# Reading a Designed Interface on Lipoprotein NlpI

The target is lipoprotein NlpI from Marine Group I.

Target sequence: MSIDKGKSEGGEHDYSNDDELWALVDGFDDLPEDTSFEMAINYYDNALKIKPDHPVLLYRKGGFLCDADNYEEAIKIMDKILEIDSRYVDALFLKSKILSVIGKTEESKECKDRAEKMKEVLFCNQ

Starting minibinder, the first reference: SEEDELKEKIIEAMLKFKETKLALNSGKGDKKELAKELMKLYDEIEKLLDEYREKFGGSLAAYKLFNRFFRIIYQ

Predicted structure:
């Protein structure tokens, strides 16, 4: 769904025809590059009021939380994404990285293995 | 500069990804090999984006590059 479904005309692309999502992404790209991470998180919090629980918006917020060393909240967001879209490969990889950073090596490996398998399923089963 | 070189490498890899995805979606060529190439390029681009963020991540530049890649993946 997250990577593998953007393939053809006729509604198979969950994200490609989402004009509201693309408008929100474009609005983020207009932010000055020296905008603080706090303001960037606020941008995505406001975007999530418009598109509640959207996996792409959640993932971006989680990335900023991770860069701000807020690993517990970042993992919670990754888990929320995966509850909505279990095939969100980027969320699995980011969760794996966070788990590695906080010393949970076995959980990190399990998460990475899931990400690699899901990536293969999404690309090779298309 | 090192930053510009890394950014150009990321952009080059993203263009290759886009080309490969268009080939796969068009039904041309070996579907299995094109899918393998997409997985390889995905891994390469994500690693390069992470490196860019780690080295030059005092700004939103890395996240804007990711948004560009996101468009390529999902459109």
């Amino acid at each position: 769904m997250s990577i593998d479904k953007g393939k053809s005309e006729g509604g198979e692309h969950d994200y490609s025809n989402d004009d509201e999502l693309w408008a929100l992404v474009d609005g983020f790209d207009d932010l000055p590059e020296d905008t603080s991470f706090e303001m960037a998180i606020n941008y995505y919090d406001n975007a999530l009021k418009i598109k509640p629980d959207h996996p792409v918006l959640l993932y971006r917020k989680g990335g900023f939380l991770c860069d701000a060393d807020n690993y517990e909240e970042a993992i919670k967001i990754m888990d929320k994404i995966l509850e909505i879209d279990s095939r969100y490969v980027d969320a699995l990889f980011l969760k794996s990285k966070i788990l590695s950073v906080i010393g949970k090596t076995e959980e990190s490996k399990e998460c990475k293995d899931r990400a690699e398998k899901m990536k293969e399923v999404l690309f090779c089963n298309q | 500069s090192e930053e510009d070189e890394l950014k150009e490498k990321i952009i080059e890899a993203m263009l290759k990804f886009k080309e490969t995805k268009l080939a796969l979606n068009s039904g041309k060529g070996d579907k299995k090999e094109l899918a393998k190439e997409l997985m390889k390029l995905y891994d390469e681009i994500e690693k390069l984006l992470d490196e860019y963020r780690e080295k030059f991540g005092g700004s939103l530049a890395a996240y804007k590059l990711f948004n560009r890649f996101f468009r390529i993946i999902y459109q």

Everything below is in silico: the structures are modelled, and each verdict on binding comes from a model's interface score, not from an experiment.

## The far end of helix 3

What happens when N67, on the binder's helix 3, becomes a longer, nonpolar side chain through N67M?

The edit is predicted to destabilize the complex, so the reference keeps N67. In the reference, N67 rests against the target's V25 and hydrogen-bonds to the target's D29. The model cannot place M67 with confidence, so its new contacts are unknown. Methionine cannot replace the side-chain hydrogen bond to D29, which probably contributes to the loss.

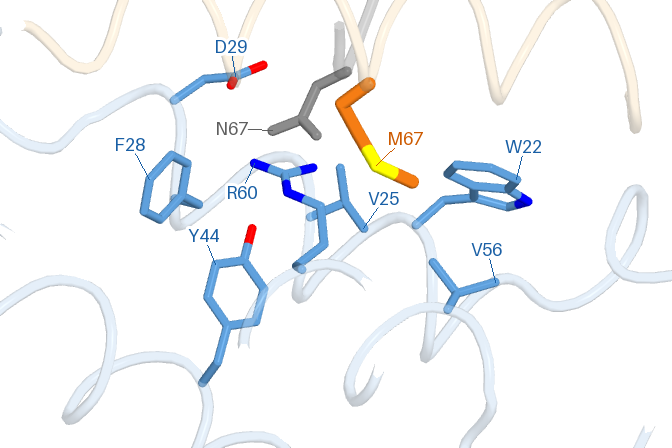
Close-up of N67M, with the old side chain in gray, the new one in orange and target residues including V25 and D29 in blue. These views use one predicted model apiece and draw its polar contacts as dashes; some don't hold up in repeat predictions, and the text doesn't count them.

What does a positive charge do at the binder's last residue, in Q75R?

Q75R is a better predicted binder and becomes the new reference. Q75 only leans on the target's W22. R75 keeps that contact and adds a salt bridge with the target's D26, while the binder's N67 gains a hydrogen bond to the target's R60. The opposite charges of R75 and D26 likely account for much of the gain.

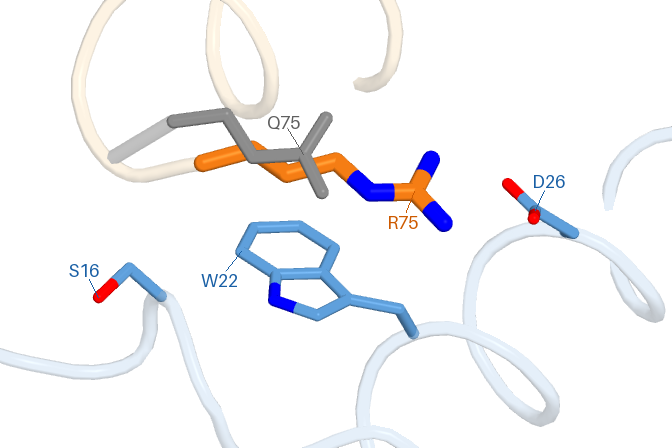
Close-up of Q75R with the target's S16, W22 and D26.

## The basic position on helix 2

Does R53, on the binder's helix 2, need its charge, or will R53N do?

Predicted binding is essentially unchanged, and the reference keeps R53. The arginine forms a salt bridge with the target's D67 but also sits near the like-charged K97 of the target. N53 gives up the salt bridge and hydrogen-bonds to D67 instead. Losing an attraction and a repulsion together may roughly balance out.

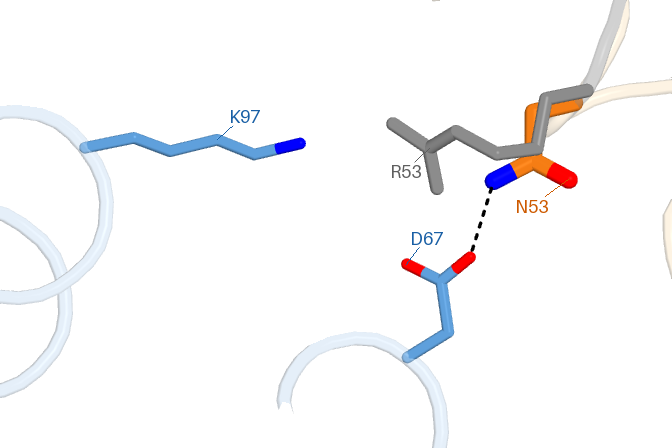
Close-up of R53N with the target's D67 and K97.

What if R53N is joined by edits on helices 1 and 2, as F17D/L38F/R53N?

The trio strongly underperforms the reference in silico and is dropped. In the reference, the binder's F17 and L38 both sit against the target's F123, and R53 bridges to D67. None of the three new side chains is placed with confidence. R53N alone made little difference, so suspicion shifts to the other edits or to the combination; a charged aspartate is a poor match for the aromatic F123.

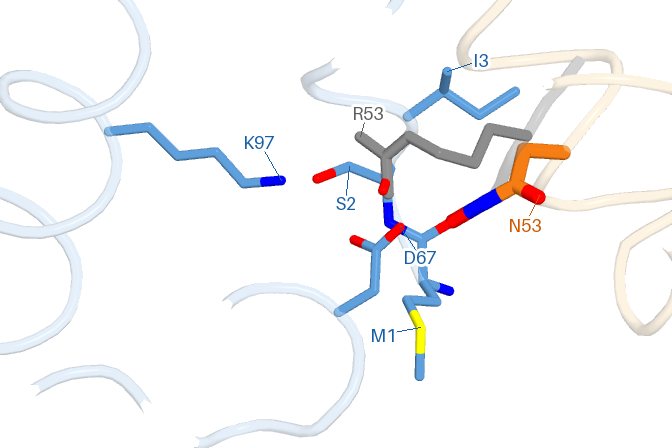
Close-up of R53N, from the step F17D/L38F/R53N, with the target's D67 and K97.

## The start of helix 3

Can an aliphatic side chain stand in for the aromatic Y63 on helix 3, in Y63I?

Y63I is a poorer predicted binder, and Y63 stays. The tyrosine nestles among the target's F28, F37 and F64 and hydrogen-bonds to D67. I63 keeps F28 and F64 but loses F37 and the hydrogen bond, which isoleucine's side chain cannot make. Nearby, the binder's S59, L60 and K64 also lose contacts with the target's E33.

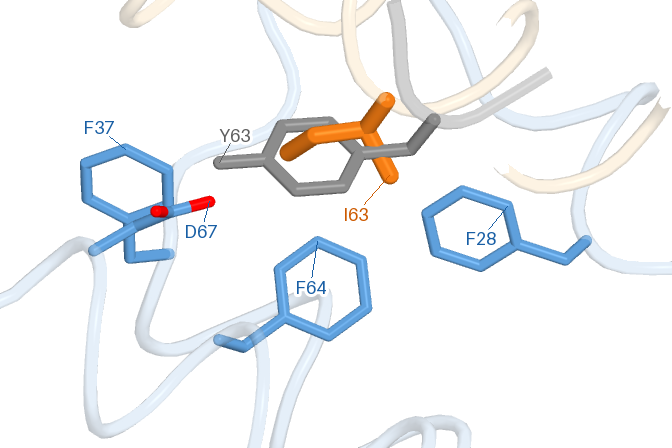
Close-up of Y63I with the target's F28, F37, F64 and D67.

What does a larger, partly polar residue do at position 60, with two hydrophobic swaps alongside, in L38F/L60Y/F66L?

Predicted binding is reduced, and none of these edits is carried forward. Y60 gains hydrogen bonds to the backbone of the target's F28, D29 and L31, but gives up L60's contacts with F37 and F64. F38 still meets F123, though the binder's F17 and Y42 no longer do. L66 makes no steady contact, much as F66 made little. The contacts pull both ways and do not settle which edit costs most.

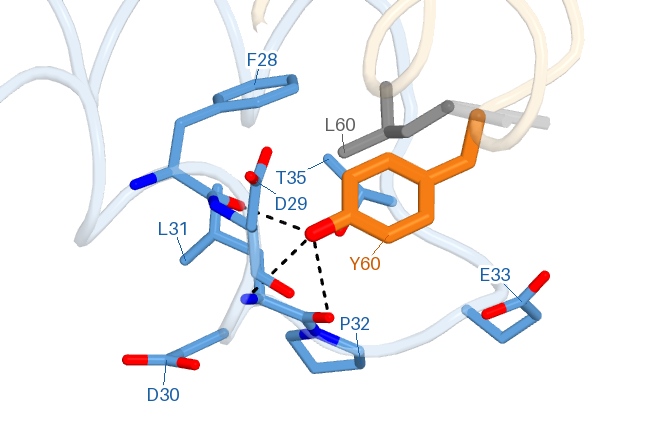
Close-up of L60Y, from the step L38F/L60Y/F66L, with target residues including F28, D29, L31 and E33.

What follows from reversing a charge, shortening an acid and exchanging one ring for another, in E46R/E54D/Y63H?

This trio outperforms the reference in silico and replaces it. On helix 2, E46 faces the like-charged D90 of the target; R46 instead reaches F93 and forms a salt bridge with E116. D54 gains a salt bridge with K97. On helix 3, H63 keeps Y63's contacts with F28, F37, F64 and D67, and its backbone hydrogen-bonds to R60. Relief of the repulsion at position 46 may help, but the edits are not separated.

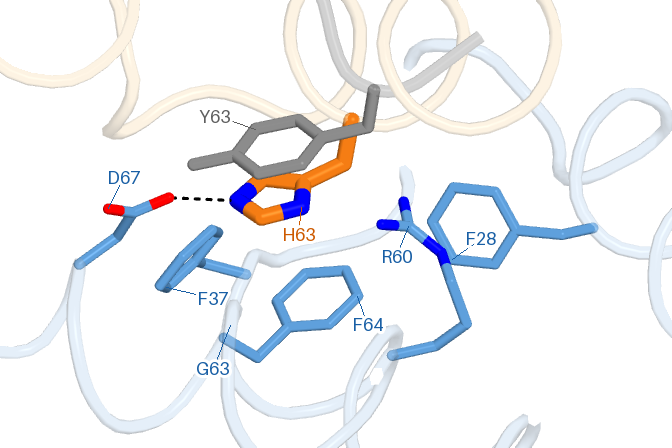
Close-up of Y63H, from the step E46R/E54D/Y63H, with target residues including F28, F37, F64 and D67.

What do three changes of hydrophobic size and shape do, in A35G/L60M/F70V?

The combination is predicted to stabilize the complex and becomes the reference. M60 keeps L60's contacts with the target's F28, L31 and E33 and adds T35. V70 stays against W22 and Y59, exchanging V56 for R60. G35, on helix 2, remains at the margin near F123 and C124. Flexible methionine may suit the mixed surface around position 60, though no edit can be credited alone.

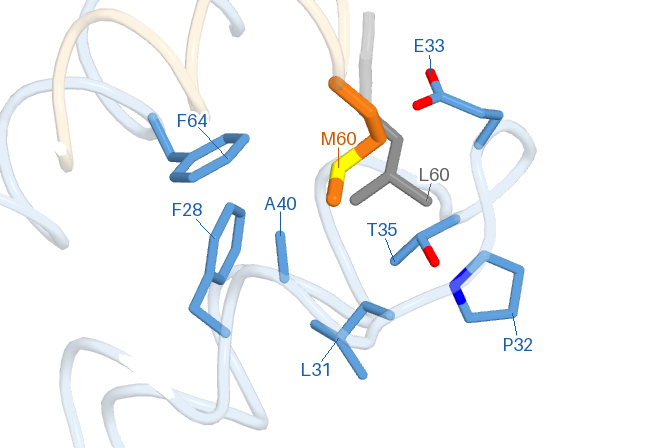
Close-up of L60M, from the step A35G/L60M/F70V, with target residues including F28, L31, E33 and T35.

## Across helices 2 and 3

Does the choice of basic residue matter at position 36 on helix 2, in K36R?

Predicted binding is unchanged, and K36 stays. Both side chains only graze the target's C124. With the charge kept and so little contact to alter, a flat result is unsurprising.

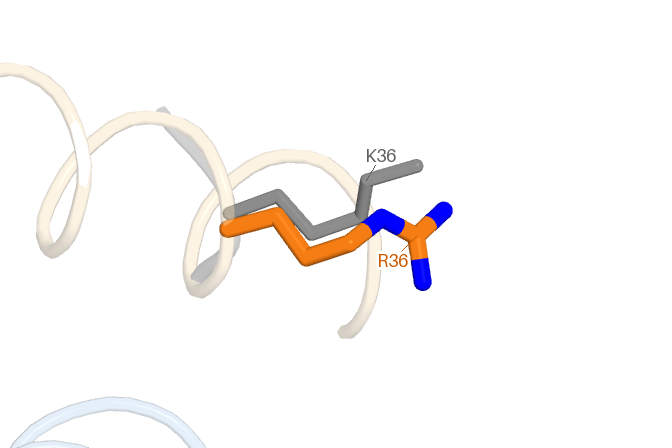
Close-up of K36R, where no target residue is close enough to be drawn.

What if an arginine, a tyrosine and the terminal arginine all change at once, as R53W/Y74L/R75S?

The trio is predicted to destabilize the complex strongly, and the reference stands. W53 still touches and hydrogen-bonds to the target's D67 but loses the salt bridge. L74 keeps Y15, W22 and Y88 but loses Y74's contact and hydrogen bond with D90. S75 stays near W22 without the salt bridge to D26, and the binder's unedited R71 loses its salt bridge with D29. The shared theme is weaker pairing with target acids, a likely but unseparated cause.

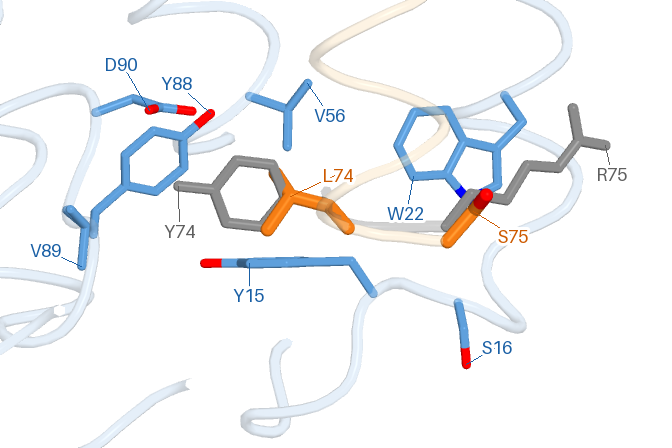
Close-up of Y74L and R75S, from the step R53W/Y74L/R75S, with target residues including W22, Y88 and D90.

How does helix 3 fare with two new acids, in M60L/H63E/V70D?

Predicted binding is reduced, and the reference is kept. E63 and D70 each gain a salt bridge with the target's R60, but E63 sits near the like-charged D67 and D70 near the like-charged D90. D70 also loses V70's contacts with W22 and Y59, while L60 loses T35. Repulsion from the target's acids may outweigh the new attraction to R60.

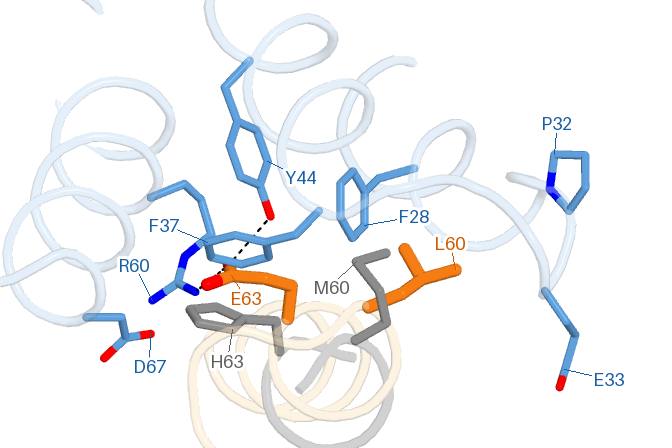
Close-up of H63E and M60L, from the step M60L/H63E/V70D, with target residues including F28, R60 and D67.

What happens when three basic residues on helix 2 lose their charge, in K31S/R46I/R53A?

This version strongly underperforms in silico and is set aside. Position 31 has no steady target contact before or after. I46 loses R46's contact with the target's F93, and A53 loses everything R53 had at D67, including the salt bridge. The short, nonpolar alanine cannot replace that interaction, a plausible part of the large drop.

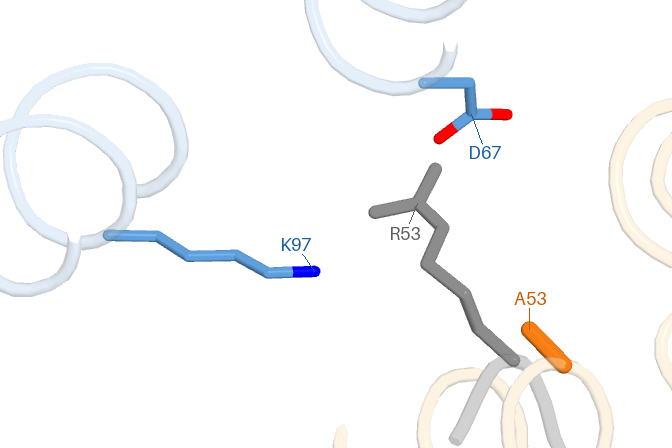
Close-up of R53A, from the step K31S/R46I/R53A, with the target's D67 and K97.

Can the polar residues along helix 3 be exchanged for others, in N67Y/R71N/Y74H?

The trio is a far poorer predicted binder, and the reference remains. N67 hydrogen-bonds to the target's D29, Y44 and R60 and to the backbone of V25; Y67 instead lies against Y59, R60 and F64. N71 keeps W22 but loses R71's salt bridges with D26 and D29. H74 largely preserves Y74's contacts, including the hydrogen bond to D90. The losses at 67 and 71 therefore look the more likely causes.

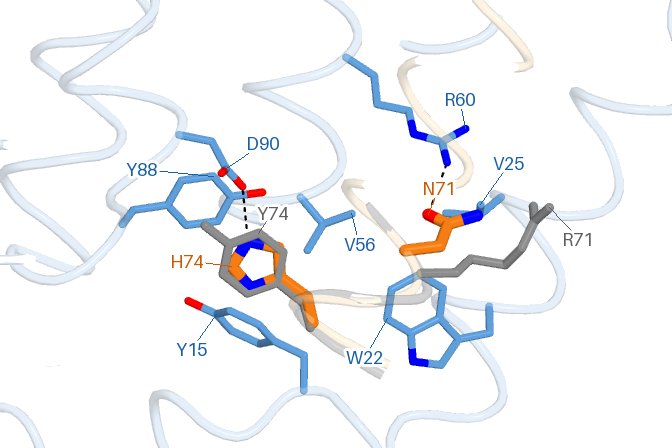
Close-up of Y74H and R71N, from the step N67Y/R71N/Y74H, with target residues including W22, Y88 and D90.

How do three ring-bearing replacements, one on each helix region and the tail, perform in F17Y/D50W/R75H?

Predicted binding is about level, so the reference is retained. Y17 still meets the target's F123. W50 trades D50's salt bridge with K97 for contact with L94 and K97. H75 loses the salt bridge with D26 but stays near W22 and hydrogen-bonds to the backbone of S16. The new contacts may offset the lost charge pairs.

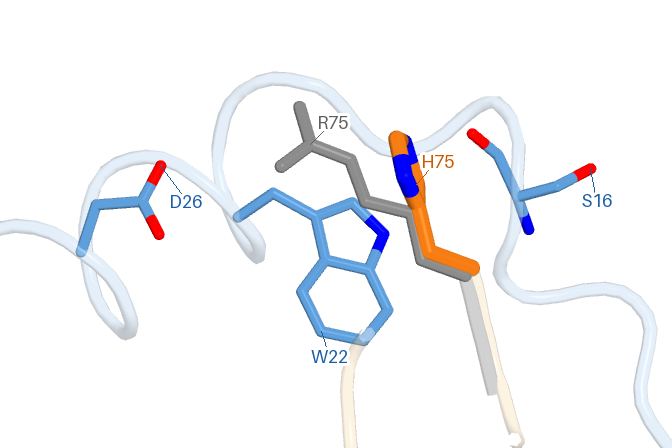
Close-up of R75H, from the step F17Y/D50W/R75H, with the target's S16, W22 and D26.

## Helix 1 and the target's tail

What do new hydrophobic shapes and a lysine bring, in F17M/L24K/F66I?

The trio is predicted to stabilize the complex and becomes the reference. On helix 1, M17 keeps F17's contact with the target's F123, while K24 adds a hydrogen bond to F123's backbone where L24 made little contact. On helix 3, I66 settles against R60 more firmly than F66. Lysine's polar reach may help at the edge of the interface, but the gain belongs to the set.

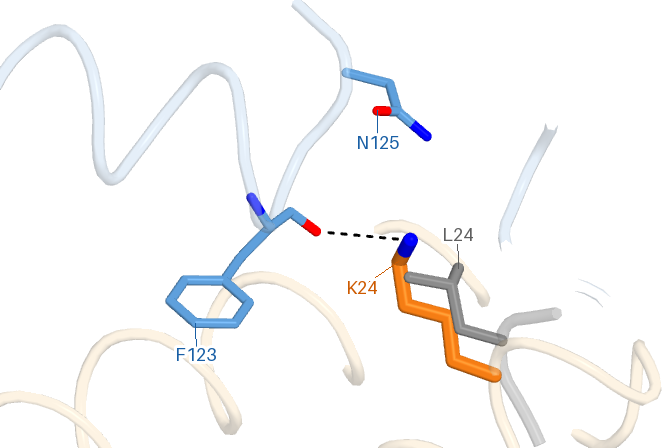
Close-up of L24K, from the step F17M/L24K/F66I, with the target's F123 and N125.

## The charged and polar side chains of helices 2 and 3

What if two basic residues on helix 3 and an acid on helix 2 are replaced, in D54Y/K64E/R71Y?

Predicted binding is reduced, and the edits are not kept. E64 loses K64's hydrogen bonds to the backbone of the target's D29 and L31 and sits near like-charged D29. Y71 touches W22, V25 and D26 and hydrogen-bonds to D26, but the salt bridges with D26 and D29 are gone. Y54 loses a marginal contact with K97. Removing positive charge beside these acids is a likely cost.

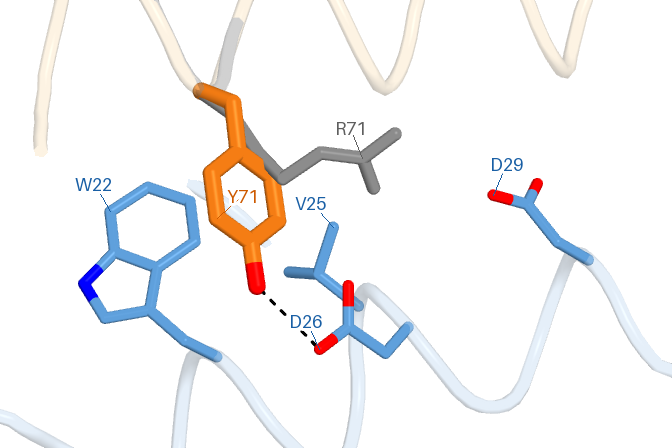
Close-up of R71Y, from the step D54Y/K64E/R71Y, with the target's W22, V25, D26 and D29.

Do a phenylalanine, an uncharged amide and a small hydroxyl residue change much, in L38F/D50N/A61S?

Predicted binding holds steady, and the reference stays. F38 still meets the target's F123, though the binder's M17 no longer does. N50 swaps D50's salt bridge with K97 for a hydrogen bond. S61, on helix 3, gains hydrogen bonds to E33, one of them from its backbone. These gains and losses may cancel.

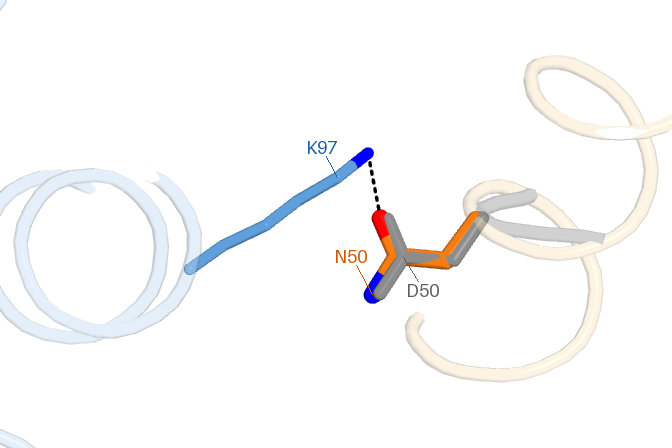
Close-up of D50N, from the step L38F/D50N/A61S, with the target's K97.

What becomes of the interface when two arginines and an asparagine turn less polar, in R46L/N67Y/R71I?

The trio is predicted to destabilize the complex strongly, and the reference is unchanged. L46 keeps R46's contact with the target's F93. Y67 touches V25 and R60 but loses N67's hydrogen bonds to D29, Y44 and R60, and I71 loses W22 and the salt bridges with D26 and D29. Lost polar pairing is a reasonable explanation, with the shares of 67 and 71 unresolved.

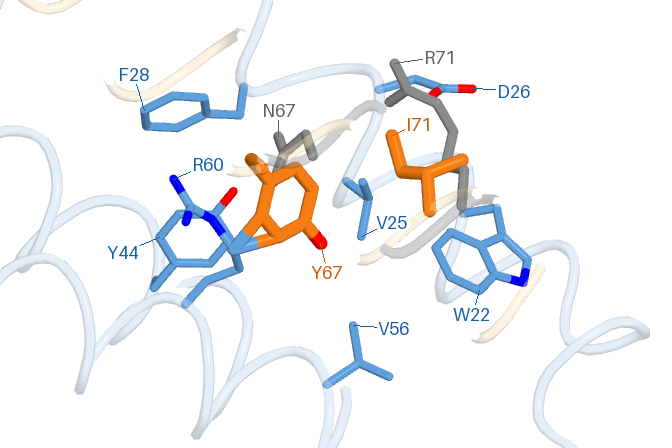
Close-up of N67Y and R71I, from the step R46L/N67Y/R71I, with target residues including W22, D26 and R60.

## The whole interface

The last reference is the overall best, predicted to be a far better binder than the start. It carries Q75R, E46R/E54D/Y63H, A35G/L60M/F70V and F17M/L24K/F66I.

Final design: SEEDELKEKIIEAMLKMKETKLAKNSGKGDKKELGKELMKLYDEIRKLLDEYRDKFGGSMAAHKLINRFVRIIYR

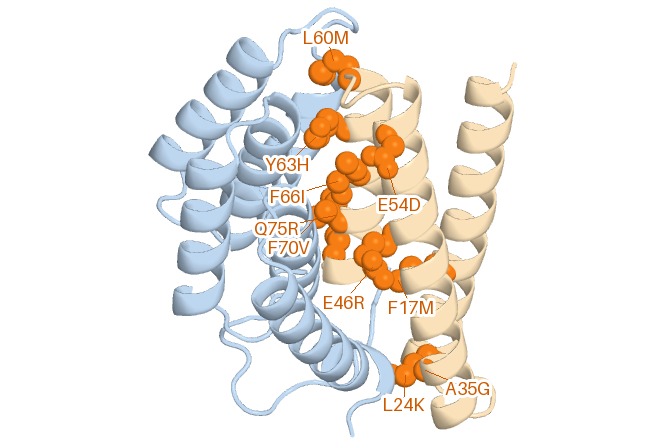
The whole final complex, with the target in pale blue, the binder in pale orange and the side chains that differ from the start as orange spheres.

## What this target wants from a binder

The predictions favor a helix 3 that is polar and basic where it meets the target's acids. N67 is best left as asparagine: methionine alone does worse, and tyrosine appears only in sets that fall far behind. R71 and K64 suit the acidic patch around D26 and D29, and every set replacing either one loses ground. At position 75, arginine beats glutamine on its own, though histidine appears in a set that breaks even.

Between these polar contacts, the target wants hydrophobic or aromatic side chains. Methionine or leucine fits position 60, valine or phenylalanine position 70, and histidine or tyrosine position 63, where isoleucine alone does worse. Y74 combines aromatic contact with a hydrogen bond to D90.

On helix 2, position 53 favors a side chain that can pair with D67; asparagine alone matches arginine. R46 appears preferable to an acid near D90. Position 50 tolerates change, at least within the sets tried. Near F123, position 17 accepts phenylalanine, tyrosine or methionine.

The predictions advise against acids facing D29, D67 or D90, and against trading the polar side chains at 67 and 71 for greasy ones. Much of this rests on edits made together, so the single edits at 53, 63, 67 and 75 are the firmest guides.